Side-chain swaps in an antibody Fv against a FeoA-like domain

Target, a ferrous iron transporter FeoA-like domain-containing protein: MRKLLVELRAGESGIIVGVTGGFGLQRRLATLGIRINKKVRMITAQPFRGPIVVEVDRARIAIGLGMAWKILVEVAK

Starting Fv: VH: QVQLVQSGGGLVQPGGSLRVSCAASGFSIRDHVMDWVRQAPGKGFEWVGRSSVKDNGPTTEYAASVRGRFTISRHTSEDLLYLELNTVKTEDTAVYFCARLTLSLIPGSTQAAMDVIWGQGTMVTVSS VL: DIQMTQSPSSVSASVGDRVIITCRASQGIDDNLAWYQQKPGRAPRLLIYDADTLQSGVPSRFSGRGSGTEFTLTINSLQPEDFATYYCQQIQSSPFTFGGGTKVEIK

A model of the two together, with the target as the first chain:
């Protein structure tokens, strides 16, 4: 199934399958290691305020909520 | 096929309580962030709050204007989202909308398109 | 909180006119801005997301520009069905605030 990056539960993993936004946004995401077909794991347990934290390639990356809404993830069911 | 259908609402006296419901179809509410937004008659919109998918503790967030008075909850097995309005004031008079922000892949692409699914709105009137 | 200031509050216009609506954010929001159209008694309709990207099925006479703190919605040849109220919303961070709206009325 597919959900937004921000909709991953703590400890849940998925594969990045889509991104909304233009070339500049996609380049910024790639600089963080966030690209199509990368595995991503949600670290944040209770994301009330501030950025979410995810794991990509064994690195922990903080992502603002505005950006996290733009990333579509495929999750195994 | 994805839709949100609202129910509840009506007239309530100041200081009273009321519940608005939002039924999801075409998706499982369990897996998605859900928002409440309101619009006072003849006015603009105010984001009311959010129910998130994280279940290890409180996963709700509220606008300051309603914090402590409103409660967002779910009946997940029935795909229902609730907004309980408590200790209501005349300024809470509004049409209340549930909403979900979605992304979908453009066919043959890694580009995603955004949409927002809105319920039809439910009027709440706070009046003596 | 990020405040969204929308102007003008209303526009009186004729069919065929160009209409320009502006939103300003009190803080930088990158391109995390949506534009909505609302007709009386209806839920809002998403027109533009990511500041400049048209939603599927939205006519090309609508366009969005801007990033950071200043954004515009342009209607490049107003049609009878475009008489409505328009709102911006930032989706950068909670609370996800809206502009005050712009009512586009027939002249």
């Amino acid at each position: 199934m597919r959900k937004l990056l921000v909709e991953l539960r703590a400890g849940e993993s998925g594969i990045i399958v889509g991104v909304t936004g233009g070339f500049g946004l996609q380049r910024r995401l790639a600089t963080l290691g966030i690209r199509i077909n990368k595995k991503v794991r949600m670290i944040t347990a209770q994301p009330f305020r501030g950025p979410i934290v995810v794991e990509v390639d064994r690195a922990r990356i903080a992502i603002g909520l505005g950006m996290a809404w733009k990333i579509l993830v495929e999750v195994a069911k | 096929q994805v839709q949100l259908v609202q129910s509840g609402g009506g007239l309530v006296q100041p200081g009273g309580s009321l519940r608005v419901s939002c039924a999801a179809s075409g998706f499982s509410i369990r897996d998605h962030v859900m928002d409440w937004v309101r619009q006072a008659p003849g006015k603009g919109f105010e984001w009311v709050g959010r129910s998130s998918v994280k279940d290890n503790g409180p996963t709700t967030e509220y606008a300051a204007s309603v914090r402590g008075r409103f409660t967002i909850s779910r009946h997940t097995s029935e795909d229902l989202l609730y907004l309980e309005l408590n200790t209501v004031k005349t300024e809470d008079t509004a049409v209340y909308f549930c909403a979900r922000l979605t992304l979908s892949l453009i066919p043959g692409s890694t580009q995603a398109a955004m949409d927002v699914i809105w319920g039809q709105g439910t009027m709440v009137t706070v009046s003596s | 909180d990020i405040q969204m200031t929308q102007s003008p509050s209303s526009v009186s216009a004729s069919v065929g006119d160009r209409v320009i609506i502006t939103c300003r954010a009190s803080q930088g929001i990158d391109d995390n801005l949506a534009w909505y159209q609302q007709k009386p008694g209806r839920a809002p309709r998403l027109l533009i997301y990511d500041a400049d990207t048209l939603q599927s099925g939205v006519p090309s006479r609508f366009s969005g520009r801007g990033s950071g703190t200043e954004f515009t919605l342009t209607i490049n040849s107003l049609q009878p069905e475009d008489f409505a109220t328009y709102y911006c919303q930032q989706i950068q961070s909670s609370p996800f605030t809206f502009g005050g709206g712009t009512k586009v009325e027939i002249k």

Numbering is sequential along each chain. In the starting complex, heavy-chain CDR-H3 lies along the target's strand at Val17 to Val19, while CDR-H1 meets the target's Lys3, Glu7 and Arg9. Both chains approach the target helix bearing Trp69 and Lys70. All structures and binding effects described here are computed, not measured.

Variant 1. With asparagine in place of heavy-chain Asp55 and glycine in place of heavy-chain Ala112, predicted recognition of the target is far poorer. No reliable complex emerges. Asp55 only grazes the target's Arg9, whereas Ala112 rests against its Val19 and Thr20 and hydrogen-bonds to both. Glycine may loosen this pairing, but neither swap is tested alone.

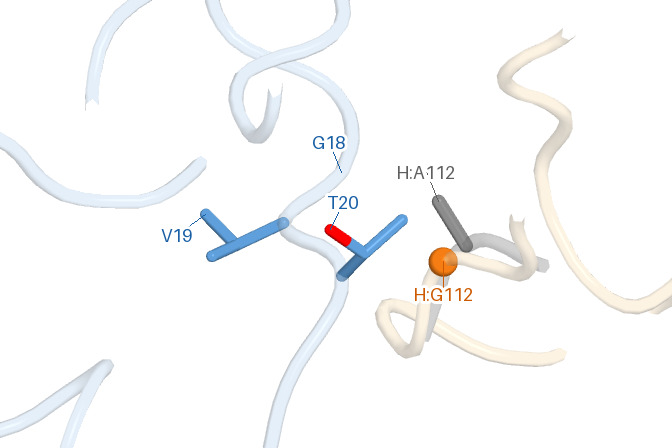
Glycine in place of heavy-chain Ala112 beside target Val19 and Thr20, with the old side chain gray, the new orange and target residues blue. In every panel, a dashed line is a polar contact in that particular model; a bond that most other predictions lack is treated as absent in the text.

Variant 2. With tyrosine introduced in place of heavy-chain Lys54 and methionine in place of heavy-chain Ala112, predicted affinity falls sharply. The model finds no dependable placement. Lys54 is peripheral, so a plausible cause is methionine crowding the space alanine fills against the target's Val19 and Thr20.

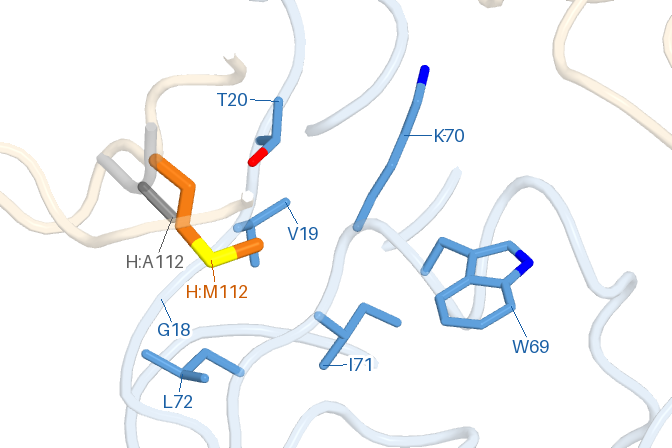
Methionine in place of heavy-chain Ala112, with target Gly18 to Thr20 and Trp69 to Leu72.

Variant 3. The binder with threonine in place of heavy-chain Asp115 and tryptophan in place of light-chain Phe96 is predicted to outbind the running best. Position 115 makes no lasting contact either way. Phe96 scarcely reaches the target's Trp69, but the larger indole ring packs against it, which may explain the gain. Both swaps carry forward.

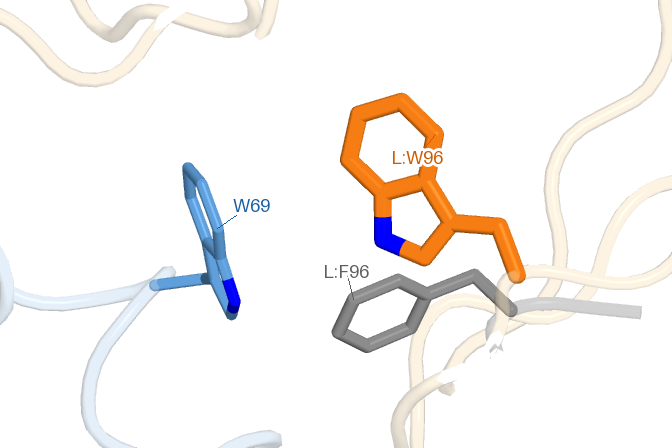
Tryptophan in place of light-chain Phe96, with target Trp69.

Variant 4. Histidine in place of heavy-chain Val33, with isoleucine in place of light-chain Trp96, counts as a heavy loser for predicted binding. The complex cannot be modelled with confidence. Both original residues touch the target's Trp69, and Val33 also contacts its Glu7, so the pair probably disturbs packing around Trp69 from two sides.

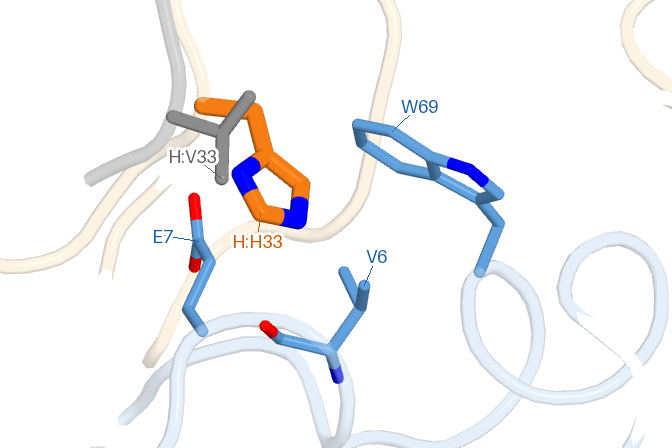
Histidine in place of heavy-chain Val33, laid onto the earlier pose, with target Val6, Glu7 and Trp69.

Variant 5. Aspartate in place of light-chain Asn32 and tyrosine in place of light-chain Ser94 together match the running best in predicted binding. A hydrogen bond to the target's Lys70 becomes a salt bridge, and tyrosine reaches its Phe48. Possibly offsetting this, heavy-chain Arg50 leaves the target's Trp69 and heavy-chain Arg30 nears its like-charged Arg9. Neither swap is kept.

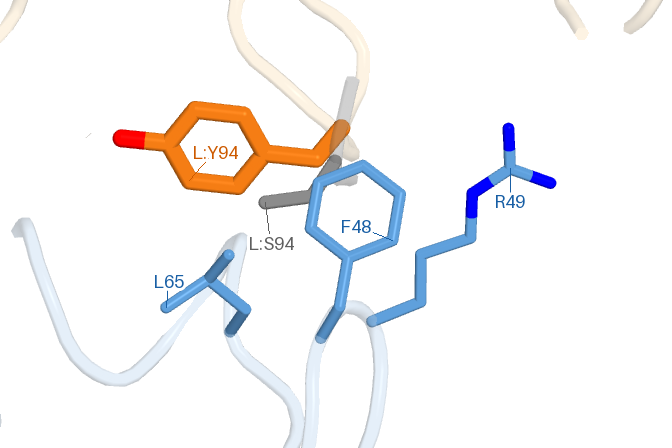
Tyrosine in place of light-chain Ser94, with target Phe48, Arg49 and Leu65.

Variant 6. In the variant with tyrosine in place of heavy-chain Leu103 and serine in place of heavy-chain Thr110, modelled recognition is much poorer. No trustworthy pose results. Leu103 nestles among the target's Leu4, Thr20, Lys70, Ile71 and Leu72, where tyrosine may be too bulky. Serine also lacks the methyl group of Thr110, which rests against the target's Ile36.

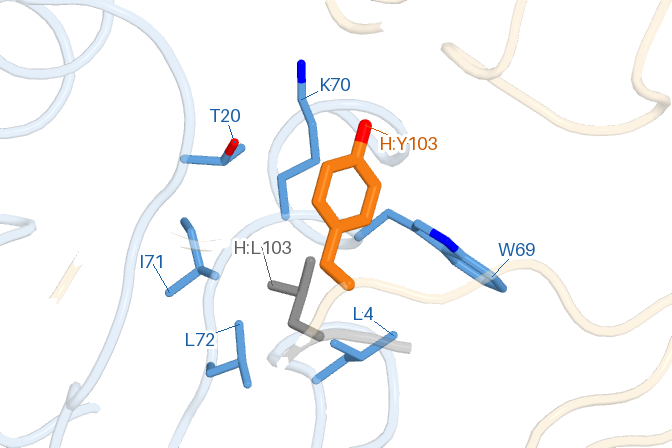
Tyrosine in place of heavy-chain Leu103, with target Leu4, Thr20 and Trp69 to Leu72.

Variant 7. With serine in place of heavy-chain Asp31 and glycine in place of heavy-chain Asp35, computed affinity falls. Serine still touches the target's Met1 but forfeits salt bridges to its Lys3 and Arg9, and heavy-chain His32 also loses Lys3. Since Asp35 only brushes the target's Trp69, the missing charge at position 31 is the likelier cause.

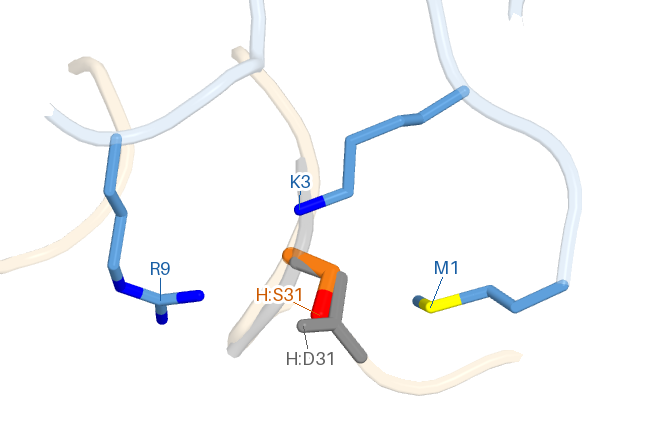
Serine in place of heavy-chain Asp31, with target Met1, Lys3 and Arg9.

Variant 8. The binder with asparagine in place of heavy-chain Asp55 and glycine in place of heavy-chain Ala112 is predicted to match the running best. Glycine loses packing on the target's Val19 but keeps both backbone hydrogen bonds, while asparagine bonds to the backbone of the target's Ala10. These are the swaps of variant 1, so the intervening Thr115 and Trp96 may make the binder more tolerant. The pair is not retained.

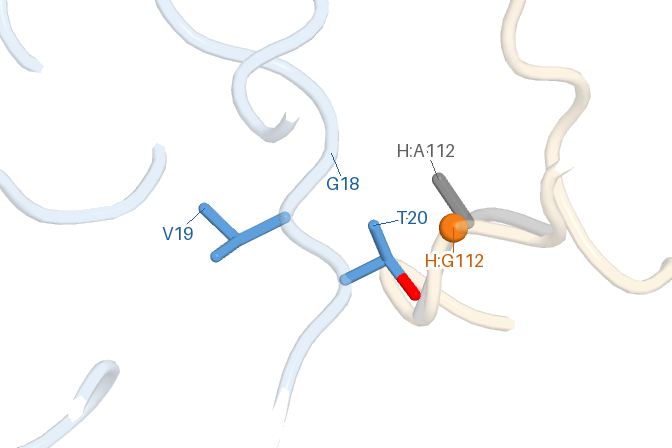
Glycine in place of heavy-chain Ala112, with target Gly18, Val19 and Thr20.

Variant 9. Valine in place of heavy-chain Thr59, with asparagine in place of heavy-chain Thr110, is neutral for predicted binding. Position 59 trades the target's Phe48 for its Gln46, and heavy-chain Asp55 gains a salt bridge to its Arg9. Asparagine preserves the backbone bond to the target's Val19 and packing on its Ile36, so threonine appears replaceable here. The running best stands.

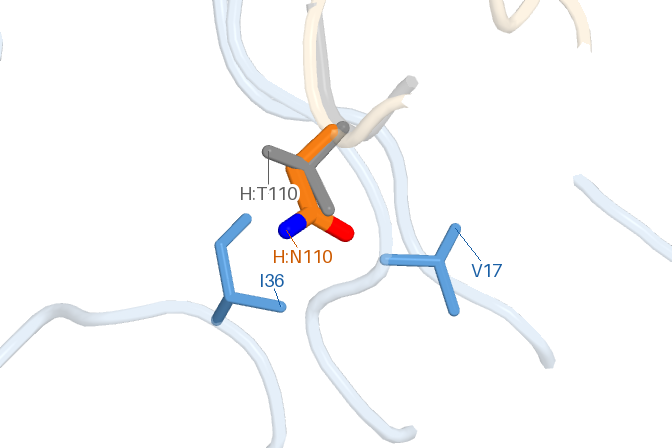
Asparagine in place of heavy-chain Thr110, with target Val17 and Ile36.

Variant 10. Leucine in place of heavy-chain Val33 and aspartate in place of light-chain Tyr49 together underperform the running best in the prediction. Leucine keeps valine's contacts and adds the target's Val6, while framework position 49 merely skims its Thr20 before and after. The contacts do not explain the decline.

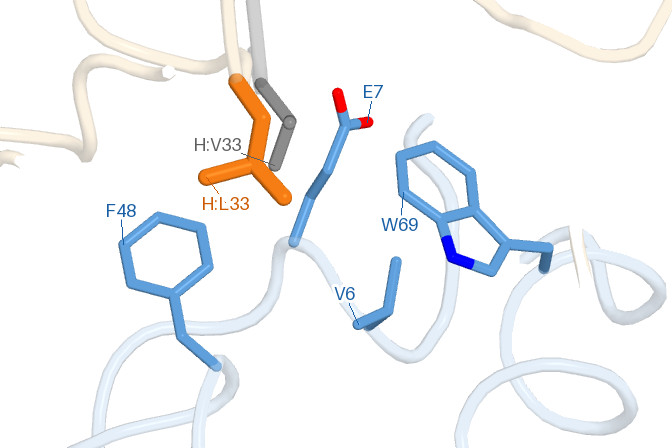
Leucine in place of heavy-chain Val33, with target Val6, Glu7, Phe48 and Trp69.

Variant 11. With leucine in place of heavy-chain Asp31 and tyrosine in place of light-chain Asp50, predicted recognition is far poorer. The binder has no well-defined placement. Asp31 pairs with the target's Lys3 and Arg9, while Asp50 pairs with its Lys70 and hydrogen-bonds to its Thr20 and Gly21. Removing both carboxylates probably leaves these basic patches poorly matched.

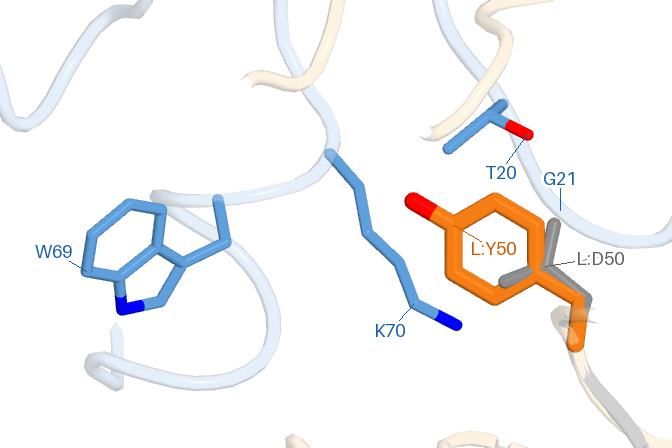
Tyrosine in place of light-chain Asp50, laid onto the earlier pose, with target Thr20, Gly21 and Lys70.

Variant 12. With valine introduced in place of heavy-chain Leu105 and histidine in place of light-chain Asp30, expected affinity drops steeply. The modelled pose is unreliable. The shorter valine may fail to span the target's Val17 and Leu72 as leucine does, though the loss of an acid just within reach of the target's Arg28 could contribute.

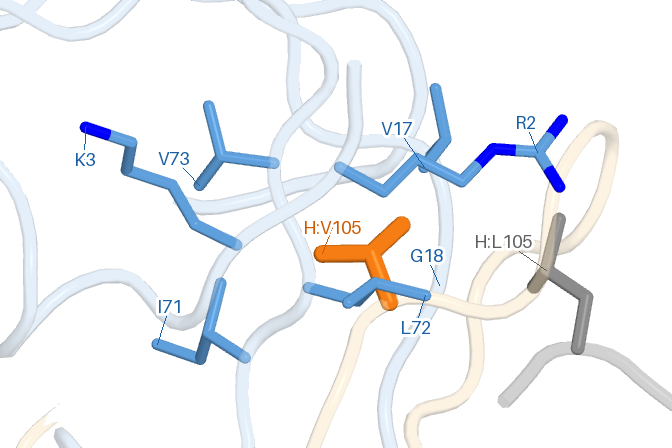
Valine in place of heavy-chain Leu105, laid onto the earlier pose, with target residues including Val17 and Leu72.

Variant 13. The binder with proline in place of heavy-chain Arg50 and serine in place of light-chain Pro95 is predicted to underperform the running best by a wide margin. The binder shifts: position 50 leaves the target's Trp69 for its Arg49, and heavy-chain Asp31 loses the target's Met1 and Lys3. Heavy-chain Asp35 gains a salt bridge to that Arg49, apparently too little compensation. Either proline change could reshape the backbone.

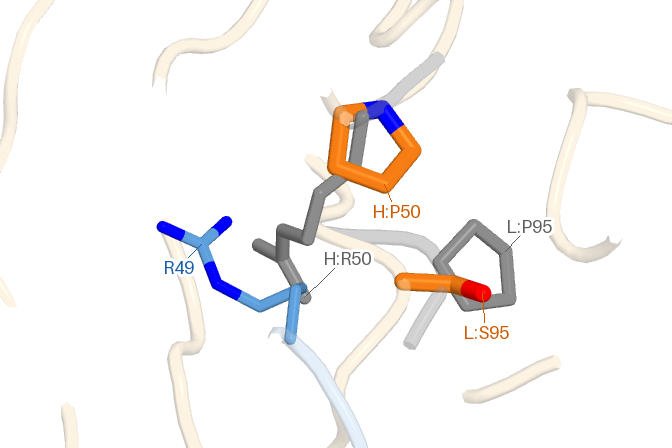
Proline in place of heavy-chain Arg50 and serine in place of light-chain Pro95 near target Arg49, with the old binder laid onto the new pose.

Variant 14. Lysine in place of heavy-chain Arg50, with serine in place of heavy-chain Thr110, is a severe loser for predicted binding. No convincing complex forms. Lysine keeps the charge but lacks arginine's flat guanidinium group, which may suit the target's Trp69. Serine at 110 also appears in variant 6, so it is equally suspect.

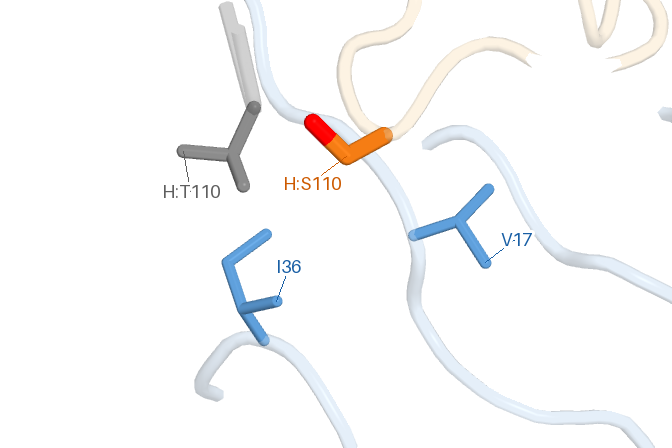
Serine in place of heavy-chain Thr110, laid onto the earlier pose, with target Val17 and Ile36.

Variant 15. Glycine in place of heavy-chain Ser52 and isoleucine in place of light-chain Pro95 together outperform the running best in predicted binding. Neither new residue holds a target contact, and Ser52's packing on the target's Phe48 disappears. However, light-chain Ser94 now meets Phe48, and light-chain Ile91 reaches the target's Trp69 as heavy-chain Val33 leaves it. The benefit seems indirect, perhaps through better seating of CDR-L3. Both swaps carry forward.

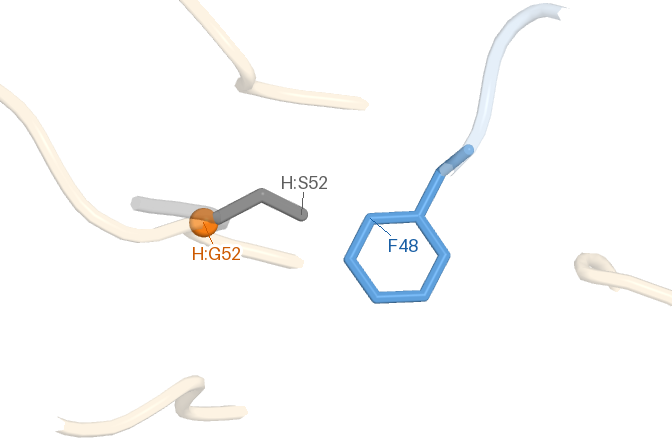
Glycine in place of heavy-chain Ser52, with target Phe48.

Variant 16. In the variant with lysine in place of heavy-chain Arg30 and arginine in place of heavy-chain Lys54, modelled recognition is intact. Position 30 still bonds to the target's Arg9 through its own backbone, which either side chain allows. Position 54 adds a similar bond without evident benefit, and neither swap is kept.

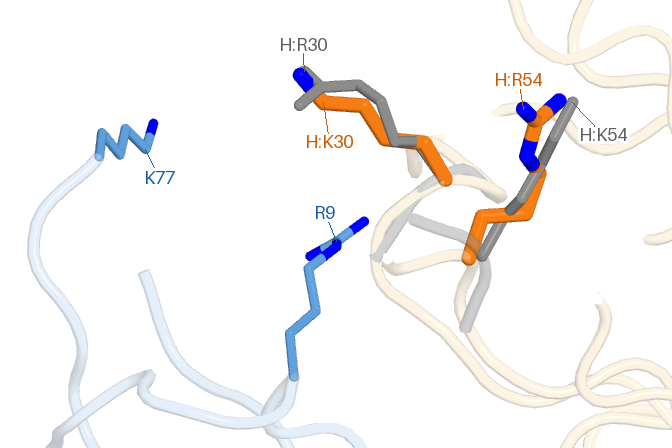
Lysine in place of heavy-chain Arg30 and arginine in place of heavy-chain Lys54, with target Arg9 and Lys77.

Variant 17. With arginine in place of heavy-chain Lys54 and serine in place of light-chain Thr53, predicted affinity holds steady. Position 54 stays at the fringe of the target's Arg9, and position 53 has no persistent contact, so these conservative swaps probably alter little. Neither is adopted.

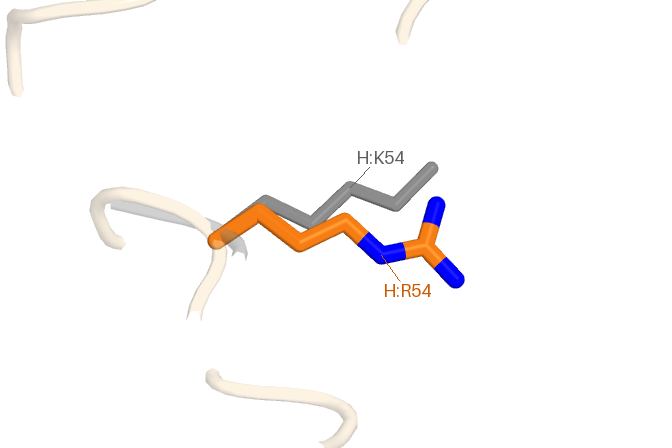
Arginine in place of heavy-chain Lys54, with no target residue near enough to draw.

The best design overall is variant 15, which carries heavy-chain Gly52 and Thr115 and light-chain Ile95 and Trp96. It has a confidently modelled interface and is predicted to bind better than the start.

Final Fv: VH: QVQLVQSGGGLVQPGGSLRVSCAASGFSIRDHVMDWVRQAPGKGFEWVGRSGVKDNGPTTEYAASVRGRFTISRHTSEDLLYLELNTVKTEDTAVYFCARLTLSLIPGSTQAAMTVIWGQGTMVTVSS VL: DIQMTQSPSSVSASVGDRVIITCRASQGIDDNLAWYQQKPGRAPRLLIYDADTLQSGVPSRFSGRGSGTEFTLTINSLQPEDFATYYCQQIQSSIWTFGGGTKVEIK

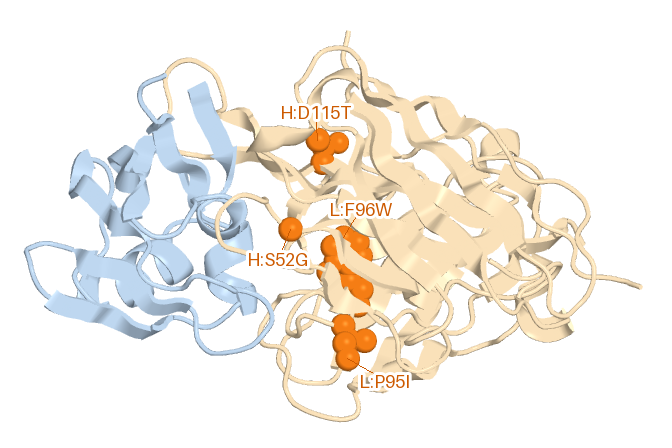
The final complex, with the target pale blue, the binder pale orange and side chains differing from the start as orange spheres.

Because swaps come in pairs, single-position preferences remain inferences. The predictions favor close packing around the target's Trp69, from tryptophan at light-chain 96, isoleucine at light-chain 91, arginine at heavy-chain 50 and leucine at heavy-chain 101. They favor aspartate at heavy-chain 31, facing the target's Lys3 and Arg9, and at light-chain 50, facing its Lys70. In CDR-H3, they favor leucines at 103 and 105 against the hydrophobic patch around the target's Leu72, and backbone pairing with its Val19 through threonine or asparagine at 110 and a small residue at 112. Heavy-chain 33 fares best as valine, and heavy-chain Gly52 with light-chain Ile95 is worth keeping as a pair. The changes to avoid are removing those two aspartates, adding bulk at heavy-chain 103 or 112, shortening heavy-chain 105, replacing heavy-chain Arg50 and placing serine at heavy-chain 110.